The target is a polymerase nucleotidyl transferase domain-containing protein from Chlamydiota, possibly just one domain of it: MLLKSASKILKQHKEELAEQGGRSLAIFGSVARNESTSKSDVDILIDFDSKRGVFAFVGLKSYLENLLDCNIDLVTKDALHPALKSKILCEAENVF

The starting binder is a nanobody of 112 residues: EVQLVESGGGLVQAGGSLRLSCVASGITSIFAELAWYRQPPGNERDWVATILGSYTVYADSVKGRFTVSRDNAKNTLYLQMNSLEPEDTATYYCWDGSFRIWGQGTLVTVSS

Predicted starting complex, target first:
């Protein structure tokens, strides 16, 4: 999955993602670095309304997997490990 | 109800190896940020290792000896522990970063 392709699809579904609790979204990892292969997961950094609970989060992950037709690693901004935070935030490409 | 359940703890001689497992139940997939912590007897809970998406990071005390991994198809997080030392004796806990859910722990005892 190319960064431009993933970003376009995600922007087109911004309202649906917002209705499921996704307030903002960025792509990081191999897709953001243009190093992805056909087997690569898509790493997504999300600002998620945690009041919606864990099942809503799993549902959003499944929605994204169907939308992009690939595996998604969905990570909340609040959960970033300190040792990785600067690296991830620096490489992340904001989508909305 | 979502639960994290650790297994694989036990008694092992110094220099030995163990593999810990953490299975998430009550959901269909594990989260992208998962970690291992450990609590030595009479001490505070210490961070061991984190897997976050495609990234892994380790505490200095275990780097090169421990490997964290996951199997998404099995909803399972693993900790492979090699070259175990008596200082590695602790209750090991699985932790989810997204919802801050703890497992109940599995005891590892390393004898000299």
């Amino acid at each position: 999955m190319l960064l431009k392709s993933a970003s376009k699809i995600l922007k087109q579904h911004k309202e649906e993602l917002a209705e499921q609790g996704g307030r903002s979204l960025a792509i990081f990892g191999s897709v953001a670095r243009n190093e992805s292969t056909s087997k690569s997961d898509v790493d997504i950094l999300i600002d998620f309304d945690s009041k919606r609970g864990v099942f809503a989060f799993v549902g959003l992950k499944s929605y994204l997997e169907n939308l992009l037709d690939c595996n998604i690693d969905l990570v909340t901004k609040d959960a970033l490990h300190p040792a990785l935070k600067s690296k991830i935030l620096c490489e992340a490409e904001n989508v909305f | 109800e979502v639960q994290l359940v650790e297994s694989g703890g036990g008694l092992v001689q110094a220099g030995g190896s163990l593999r810990l497992s953490c299975v998430a139940s009550g959901i269909t997939s594990i989260f992208a940020e998962l970690a291992w912590y450990r609590q030595p007897p009479g001490n505070e809970r210490d961070w061991v290792a984190t897997i976050l998406g495609s990234y892994t990071v380790y505490a200095d005390s275990v780097k090169g000896r421990f490997t964290v991994s996951r199997d998404n198809a099995k909803n399972t997080l693993y900790l492979q522990m090699n070259s175990l030392e008596p200082e590695d004796t602790a209750t090991y806990y699985c932790w989810d970063g997204s919802f801050r859910i703890w497992g109940q722990g599995t005891l590892v005892t390393v004898s000299s």

Numbering runs sequentially along each chain and follows no antibody scheme. All structures and outcomes here come from computation, and none from experiment.

The site has two hydrophobic patches. The binder's CDR2 covers target Phe28, Val75, Leu80, Leu84 and Ile88, while CDR1 and CDR3 meet the helical target residues Val54, Phe57 and Val58. The target also offers the charges of Arg33, Asp43, Asp73 and Glu91, a strand through Leu74 and Thr76, and a stretch from Ala79 to His81, whose histidine hydrogen-bonds to Trp47 of the binder's framework. Each trial mutates the best design so far, called the incumbent, and is compared with it.

Trial 1 makes p.Gly97Ala and p.Arg100Lys in CDR3, where the glycine grazes target Ala79 and the arginine grazes target Asp78. The pair ranks higher and is carried forward. Ala97 still only brushes Ala79, and Lys100 has no stable partner. Elsewhere, binder Val2 reaches target Phe55, and binder Glu33 gains a hydrogen bond to the backbone of target His81. The mutated residues' own contacts do not explain the gain.

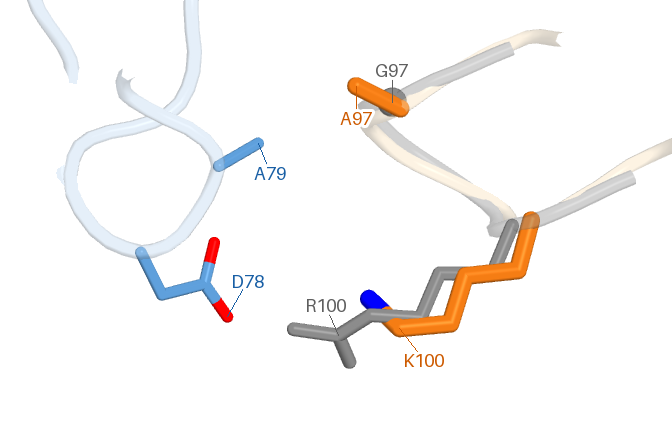
Binder mutations p.Gly97Ala and p.Arg100Lys are shown near target Asp78 and Ala79, with old side chains gray, new ones orange and target residues blue. In every panel, a dashed line is a polar contact in that particular model; the description keeps to bonds found in a majority of the models.

Trial 2 makes p.Glu33Ser in CDR1. The glutamate lies against target Ala79 and bonds to the His81 backbone. Predicted affinity rises, and the serine joins the incumbent. Ser33 hydrogen-bonds to the backbone of Ala79, although binder Leu52 loses target Ile88. A short, neutral side chain probably satisfies this backbone without the cost of partly burying a charge.

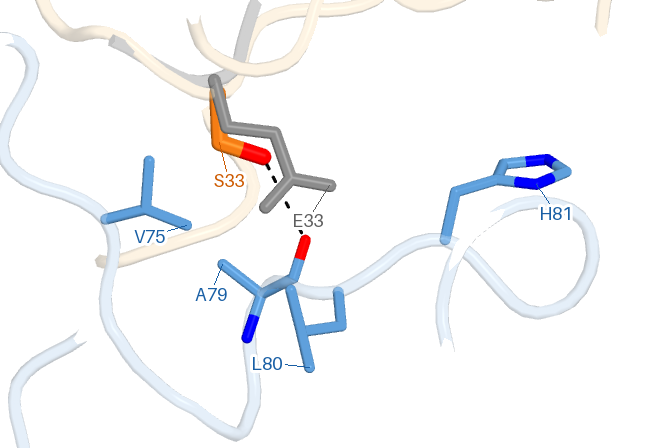
Mutation p.Glu33Ser is shown with target Val75, Ala79, Leu80 and His81.

Trial 3 makes p.Ser98Asn in CDR3, where the serine skims target Thr76 and Ala79. Predicted binding is essentially unchanged, so the incumbent stays. Asn98 meets target Phe57 and hydrogen-bonds to the backbone of Leu74 and to both backbone and side chain of Thr76. Polar groups must give up water to pair with each other, which may offset the new bonds.

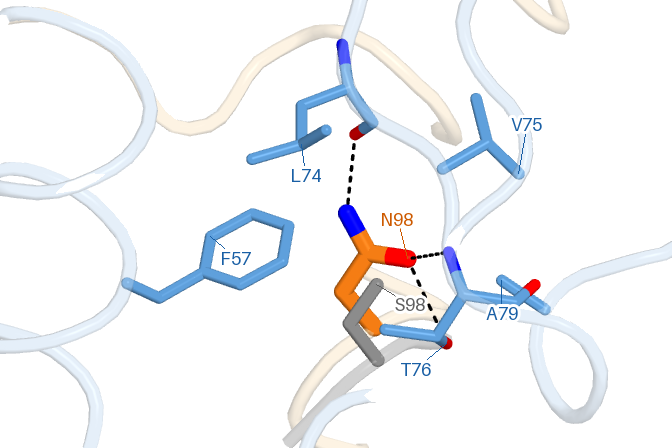
Mutation p.Ser98Asn is shown with target Phe57, Leu74 and Thr76.

Trial 4 combines p.Gly26Asn in CDR1 with p.Phe99Gln in CDR3. The glycine lightly touches target Phe55, and the phenylalanine rests on target Gly53, Val54 and Phe57. This design scores below the incumbent and is dropped. Asn26 remains peripheral, while Gln99 keeps only Val54. Taking an aromatic ring off a hydrophobic patch is the likelier cause, though the mutations are not separated.

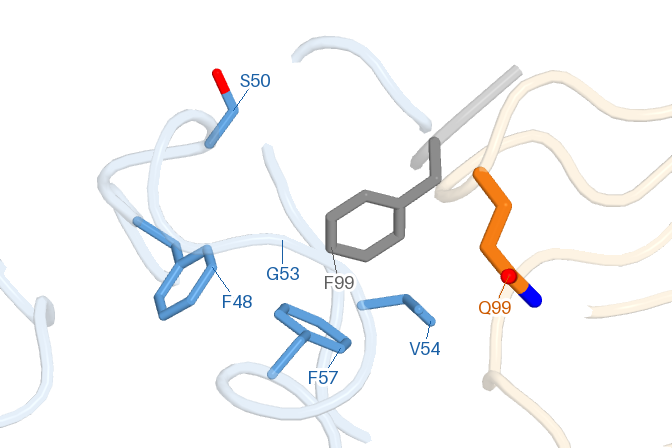
Mutation p.Phe99Gln is shown with target Gly53, Val54 and Phe57.

Trial 5 alters each CDR, with p.Ser29Ile, p.Val57Ile and p.Ile101Leu. Ser29 hydrogen-bonds to target Lys61, Val57 contacts target His81 and Leu84, and Ile101 grazes target Val54. The result ranks about level and is not kept. Ile29 trades the hydrogen bond for nonpolar contact with target Val58 and Lys61, Ile57 keeps the same partners, and Leu101 has no lasting contact. Small gains and losses may cancel.

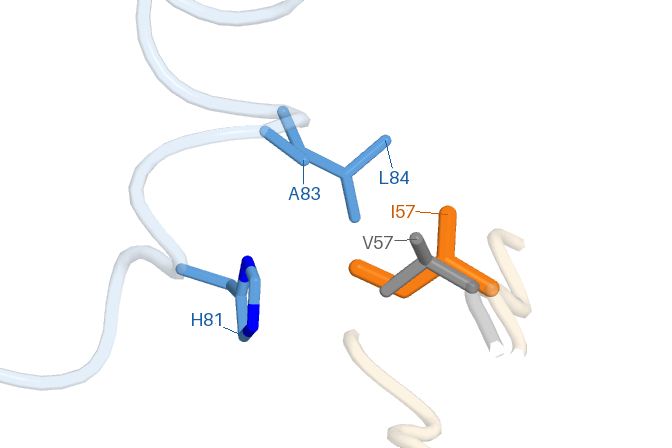
Mutation p.Val57Ile is shown with target His81, Ala83 and Leu84.

Trial 6 pairs p.Tyr55Lys in CDR2 with p.Phe99Leu. The tyrosine lies among target Phe28, Leu84, Lys87 and Ile88 and hydrogen-bonds to Arg33 and Glu91, while the phenylalanine covers the helical patch. Predicted affinity falls sharply, and the incumbent stands. The binder can no longer be placed reliably on the target, so no new contacts can be described. Disturbing both hydrophobic patches together may be responsible.

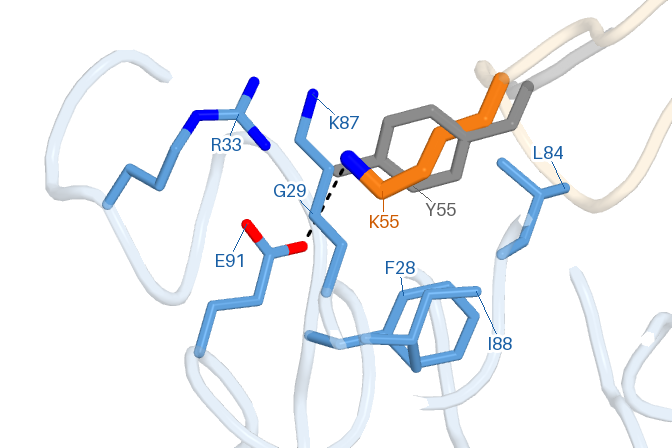
Mutation p.Tyr55Lys is shown with target Phe28, Arg33, Leu84 and Glu91.

Trial 7 makes p.Tyr55Ser alone, replacing the same ring between target Phe28, Leu84, Lys87 and Ile88. It scores far below the incumbent and is discarded. Ser55 reaches only Leu84, and the bonds to target Arg33 and Glu91 disappear. This isolates the tyrosine's value: serine also has a hydroxyl, but apparently lacks the bulk to fill the space and the length to reach the charged rim.

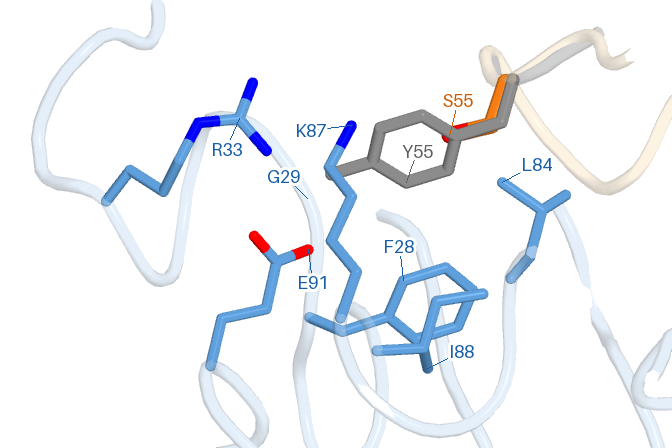
Mutation p.Tyr55Ser is shown with target Arg33, Leu84, Ile88 and Glu91.

Trial 8 makes p.Phe31Val in CDR1, where the ring touches target Val54 and Phe57. Predicted affinity holds about steady, and the incumbent remains. Val31 makes no persistent contact, and binder Leu52 exchanges target Phe28 and Val75 for Ala79 and Ile88. The ring at position 31 seems dispensable, so lying in the interface need not mean contributing much.

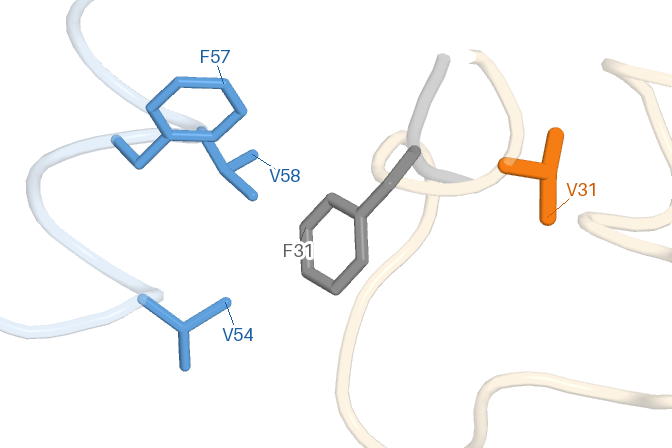
Mutation p.Phe31Val is shown with target Val54, Phe57 and Val58.

Trial 9 introduces p.Ser33Met and p.Val57Tyr. The serine bonds to the backbone of target Ala79, and the valine sits against target His81 and Leu84. The design ranks much lower and is set aside. Met33 touches target Ala79, Leu80 and His81 without that bond, and Tyr57 retains only Leu84. The larger side chains may crowd the His81 loop, but either could be chiefly responsible.

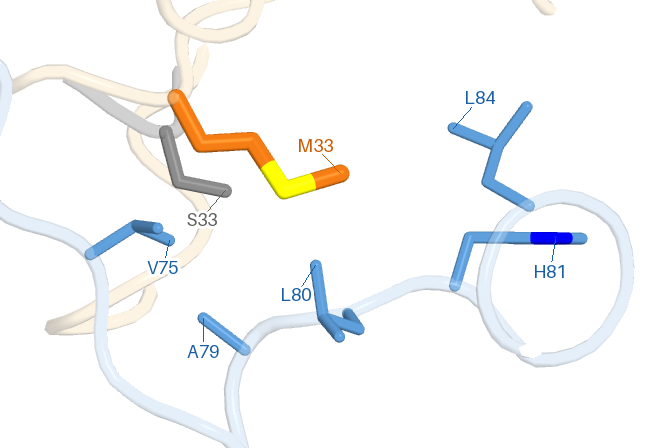
Mutation p.Ser33Met is shown with target Ala79, Leu80 and His81.

Trial 10 makes p.Gly53Tyr in CDR2. This binder glycine has only faint contact with target Asp43, Asp73 and Val75. Predicted binding is greatly reduced, leaving the incumbent in place. Tyr53 leans on target Asp41 and Asp73, while binder Ala32 loses Asp73 and binder Leu52 loses target Phe28. The ring probably fits poorly among the aspartates and displaces its neighbors.

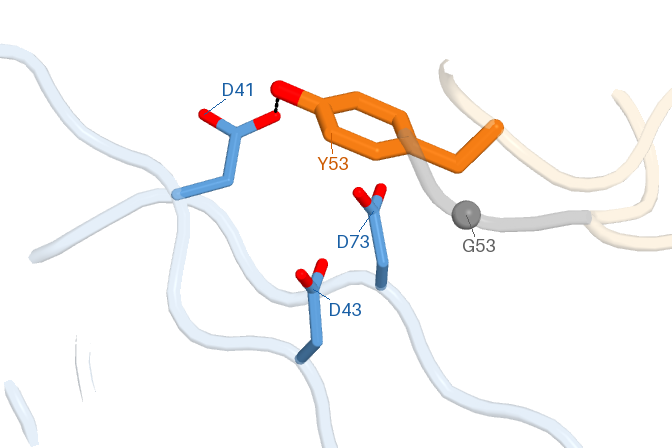
Mutation p.Gly53Tyr is shown with target Asp41, Asp43 and Asp73.

Trial 11 combines p.Phe31Tyr, p.Tyr55Leu and p.Ser98His. Phe31 touches the helical patch, Tyr55 spans the Phe28 patch and its charged rim, and Ser98 skims target Thr76 and Ala79. The combination scores far below the incumbent and is dropped. Tyr31 has no stable partner, and His98 hydrogen-bonds to Thr76. Leu55 retains target Phe28, Leu84 and Ile88 but cannot bond to Arg33 or Glu91. Trial 7 makes the loss of Tyr55 a plausible cause, without clearing the other mutations.

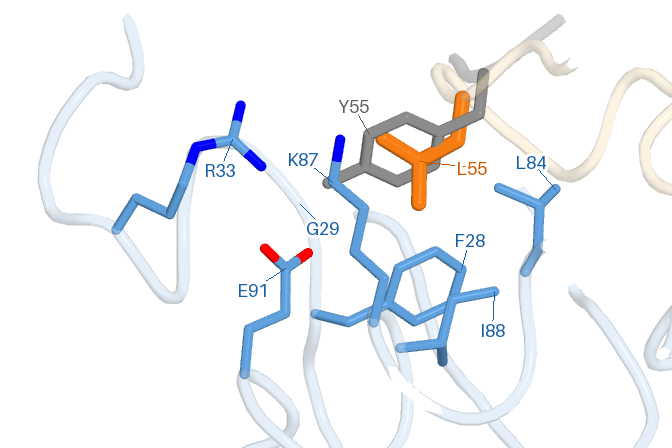
Mutation p.Tyr55Leu is shown with target Phe28, Leu84, Ile88 and Glu91.

Trial 12 makes p.Gly53Ser and p.Val57Ala. The glycine grazes target Asp43, Asp73 and Val75, and the valine contacts target His81 and Leu84. Predicted binding is improved, and this becomes the incumbent. Ser53 hydrogen-bonds to both aspartates, while binder Ser54 gives up its bond to Asp43. Ala57 keeps Leu84, and binder Trp47 gains target Ala83. A small hydrogen-bond donor plausibly suits the acidic pair, though the alanine may share the credit.

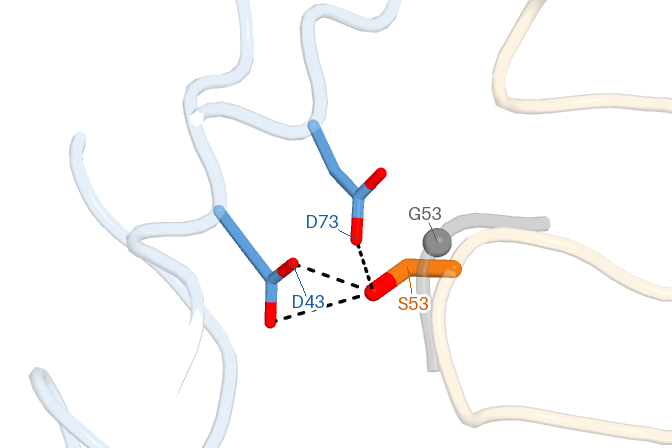
Mutation p.Gly53Ser is shown with target Asp43 and Asp73.

Trial 13 applies p.Tyr55Lys and p.Phe99Leu to this new incumbent. Tyr55 now adds a backbone hydrogen bond with target Gly29 to its earlier contacts, and Phe99 still covers target Gly53, Val54 and Phe57. The pair ranks lower and is not kept. Lys55 forms a salt bridge with target Glu91, but leaves Phe28 and approaches the positive Arg33. Leu99 holds only Val54. Repulsion and lost packing may outweigh the salt bridge.

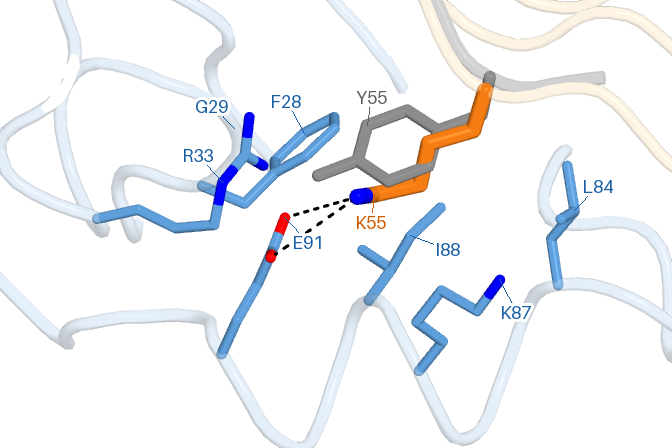
Mutation p.Tyr55Lys is shown with target Arg33, Lys87 and Glu91.

Trial 14 makes p.Tyr55Trp and p.Phe99Leu, again replacing the rings on the target's Phe28 patch and helical patch. Predicted affinity falls, so the incumbent stays. Trp55 preserves most of the tyrosine's packing but none of its hydrogen bonds, Leu99 touches only target Val54, and binder Ser53 loses target Asp73. The cost could come from the missing bonds, the thinner cover of the helix, or both.

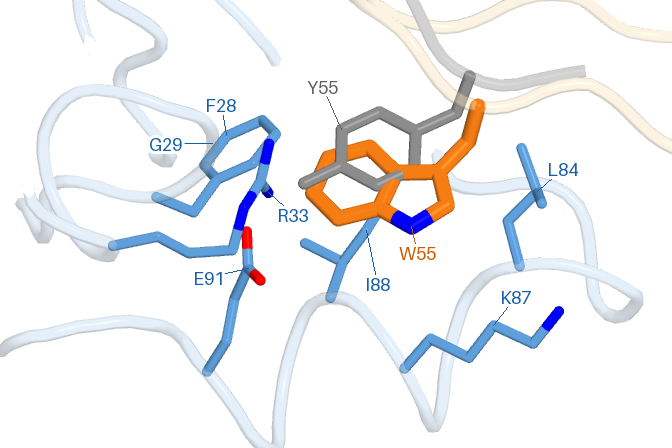
Mutation p.Tyr55Trp is shown with target Phe28, Gly29, Ile88 and Glu91.

Trial 15 combines p.Ser33Asn, p.Tyr55Arg and p.Phe99Leu. Ser33 bonds to the backbone of target Ala79, and the two rings occupy their hydrophobic patches. The design scores about even with the incumbent, which is retained. Asn33 preserves the backbone bond. Arg55 contacts target Leu84 and Ile88 and forms a salt bridge with Glu91, despite the nearby Arg33, and Leu99 now reaches target Phe57 as well as Val54. These contacts may compensate for the rings, but they do not fully explain the difference from trial 13.

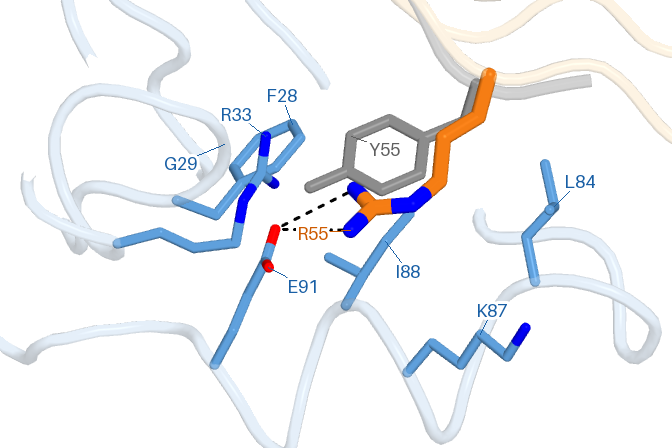
Mutation p.Tyr55Arg is shown with target Arg33, Leu84, Ile88 and Glu91.

Trial 16 makes p.Ser53Lys, p.Thr56Val and p.Phe99Ser. Ser53 bonds to target Asp43 and Asp73, Thr56 brushes target Leu84, and Phe99 lies on the helical patch. Predicted binding is reduced, and none of the three is kept. Lys53 forms salt bridges with both aspartates and Val56 stays marginal. Ser99 has no stable contact, and binder Leu52 loses target Phe28, Leu80 and Ile88. The lost hydrophobic contact probably outweighs the charge pairing.

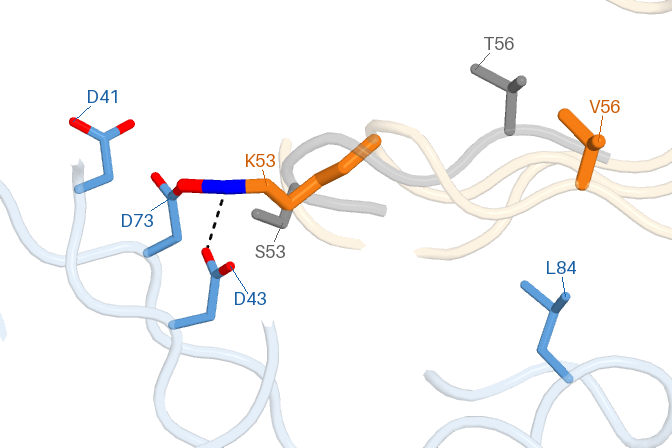
Mutations p.Ser53Lys and p.Thr56Val are shown with target Asp43, Asp73 and Leu84.

Trial 17 brings together p.Phe31Thr, p.Leu52Val and p.Ser98Asn. Phe31 touches target Val54, Phe57 and Val58; Leu52 covers target Phe28, Val75, Leu80, Leu84 and Ile88; and Ser98 skims target Thr76 and Ala79. The design scores above the incumbent and replaces it. Thr31 keeps Phe57, Val52 keeps Val75, Leu84 and Ile88, and binder Ser53 now meets Phe28. Asn98 hydrogen-bonds to target Leu74 and Thr76 as in trial 3. Since it made little difference alone there, the gain may depend on the other mutations or on the changed background.

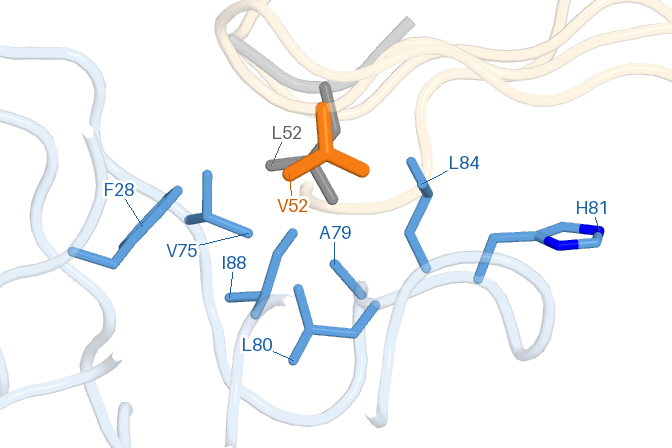
Mutation p.Leu52Val is shown with target Phe28, Val75, Leu84 and Ile88.

Trial 18 makes p.Ser53Asp, p.Tyr55Val and p.Ala57Pro, all in CDR2. Ser53 bonds to the target's aspartate pair, Tyr55 stretches from target Phe28 to Arg33 and Glu91, and Ala57 touches target Leu84. Predicted affinity falls steeply, and the incumbent stands. Asp53 forms a salt bridge with Arg33 but sits close to the target's negative Asp43 and Glu91. Val55 retains only target Leu84 and Lys87, while Pro57 adds target Ala83. Charge repulsion and the missing tyrosine are both likely contributors.

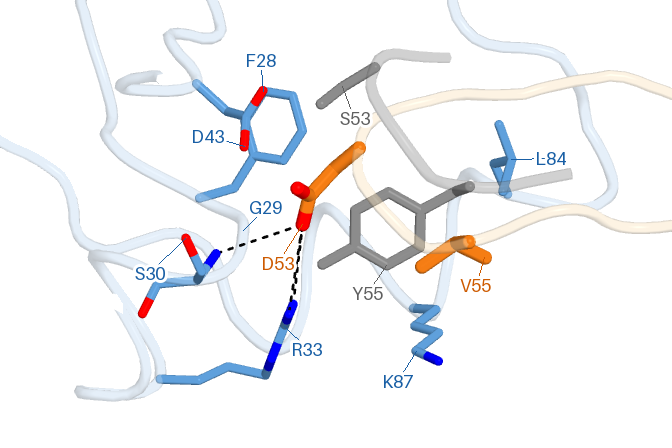
Mutations p.Tyr55Val and p.Ser53Asp are shown with target Phe28, Arg33, Asp43 and Leu84.

The best design overall is that of trial 17, which ranks far higher than the start. It carries p.Phe31Thr, p.Glu33Ser, p.Leu52Val, p.Gly53Ser, p.Val57Ala, p.Gly97Ala, p.Ser98Asn and p.Arg100Lys. In its confidently predicted interface, binder Ala97 rests on target Ala79, and binder Lys100 forms a salt bridge with target Asp78.

Its sequence is: EVQLVESGGGLVQAGGSLRLSCVASGITSITASLAWYRQPPGNERDWVATIVSSYTAYADSVKGRFTVSRDNAKNTLYLQMNSLEPEDTATYYCWDANFKIWGQGTLVTVSS

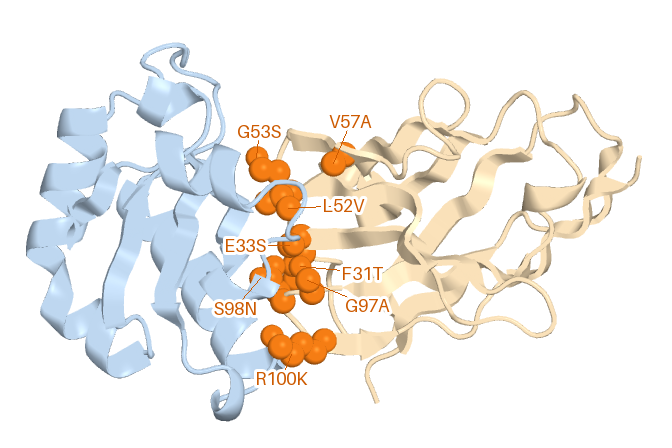
The whole final complex is shown with the target pale blue, the binder pale orange and the side chains that differ from the start as orange spheres.

Against this target, the predictions favor a binder that covers both hydrophobic patches and meets the polar groups with compact side chains. At binder position 55 they favor tyrosine, whose ring lies on target Phe28, Leu84 and Ile88 while its hydroxyl can reach Arg33 and Glu91. At position 99 they favor phenylalanine over the target's helix, although that position is never changed alone. Only one combination without these rings holds level, with binder Asn33, Arg55 and Leu99.

Small, neutral hydrogen-bonding residues are favored at binder position 33, facing the target's Ala79 backbone, and at 53, facing its Asp43 and Asp73. The best design also has asparagine at 98 along the target's strand and modest nonpolar residues at 52 and 57, each adopted alongside other mutations, while position 31 needs no ring. The binder's framework keeps Trp47 on target His81 and Arg70 paired with target Asp73, though neither is tested. The predictions argue against a short side chain at 55 or a bulky ring at 53. On the weaker evidence of combined mutations, they also argue against a charge at 53, a polar residue at 99, and large residues at 33 and 57 together.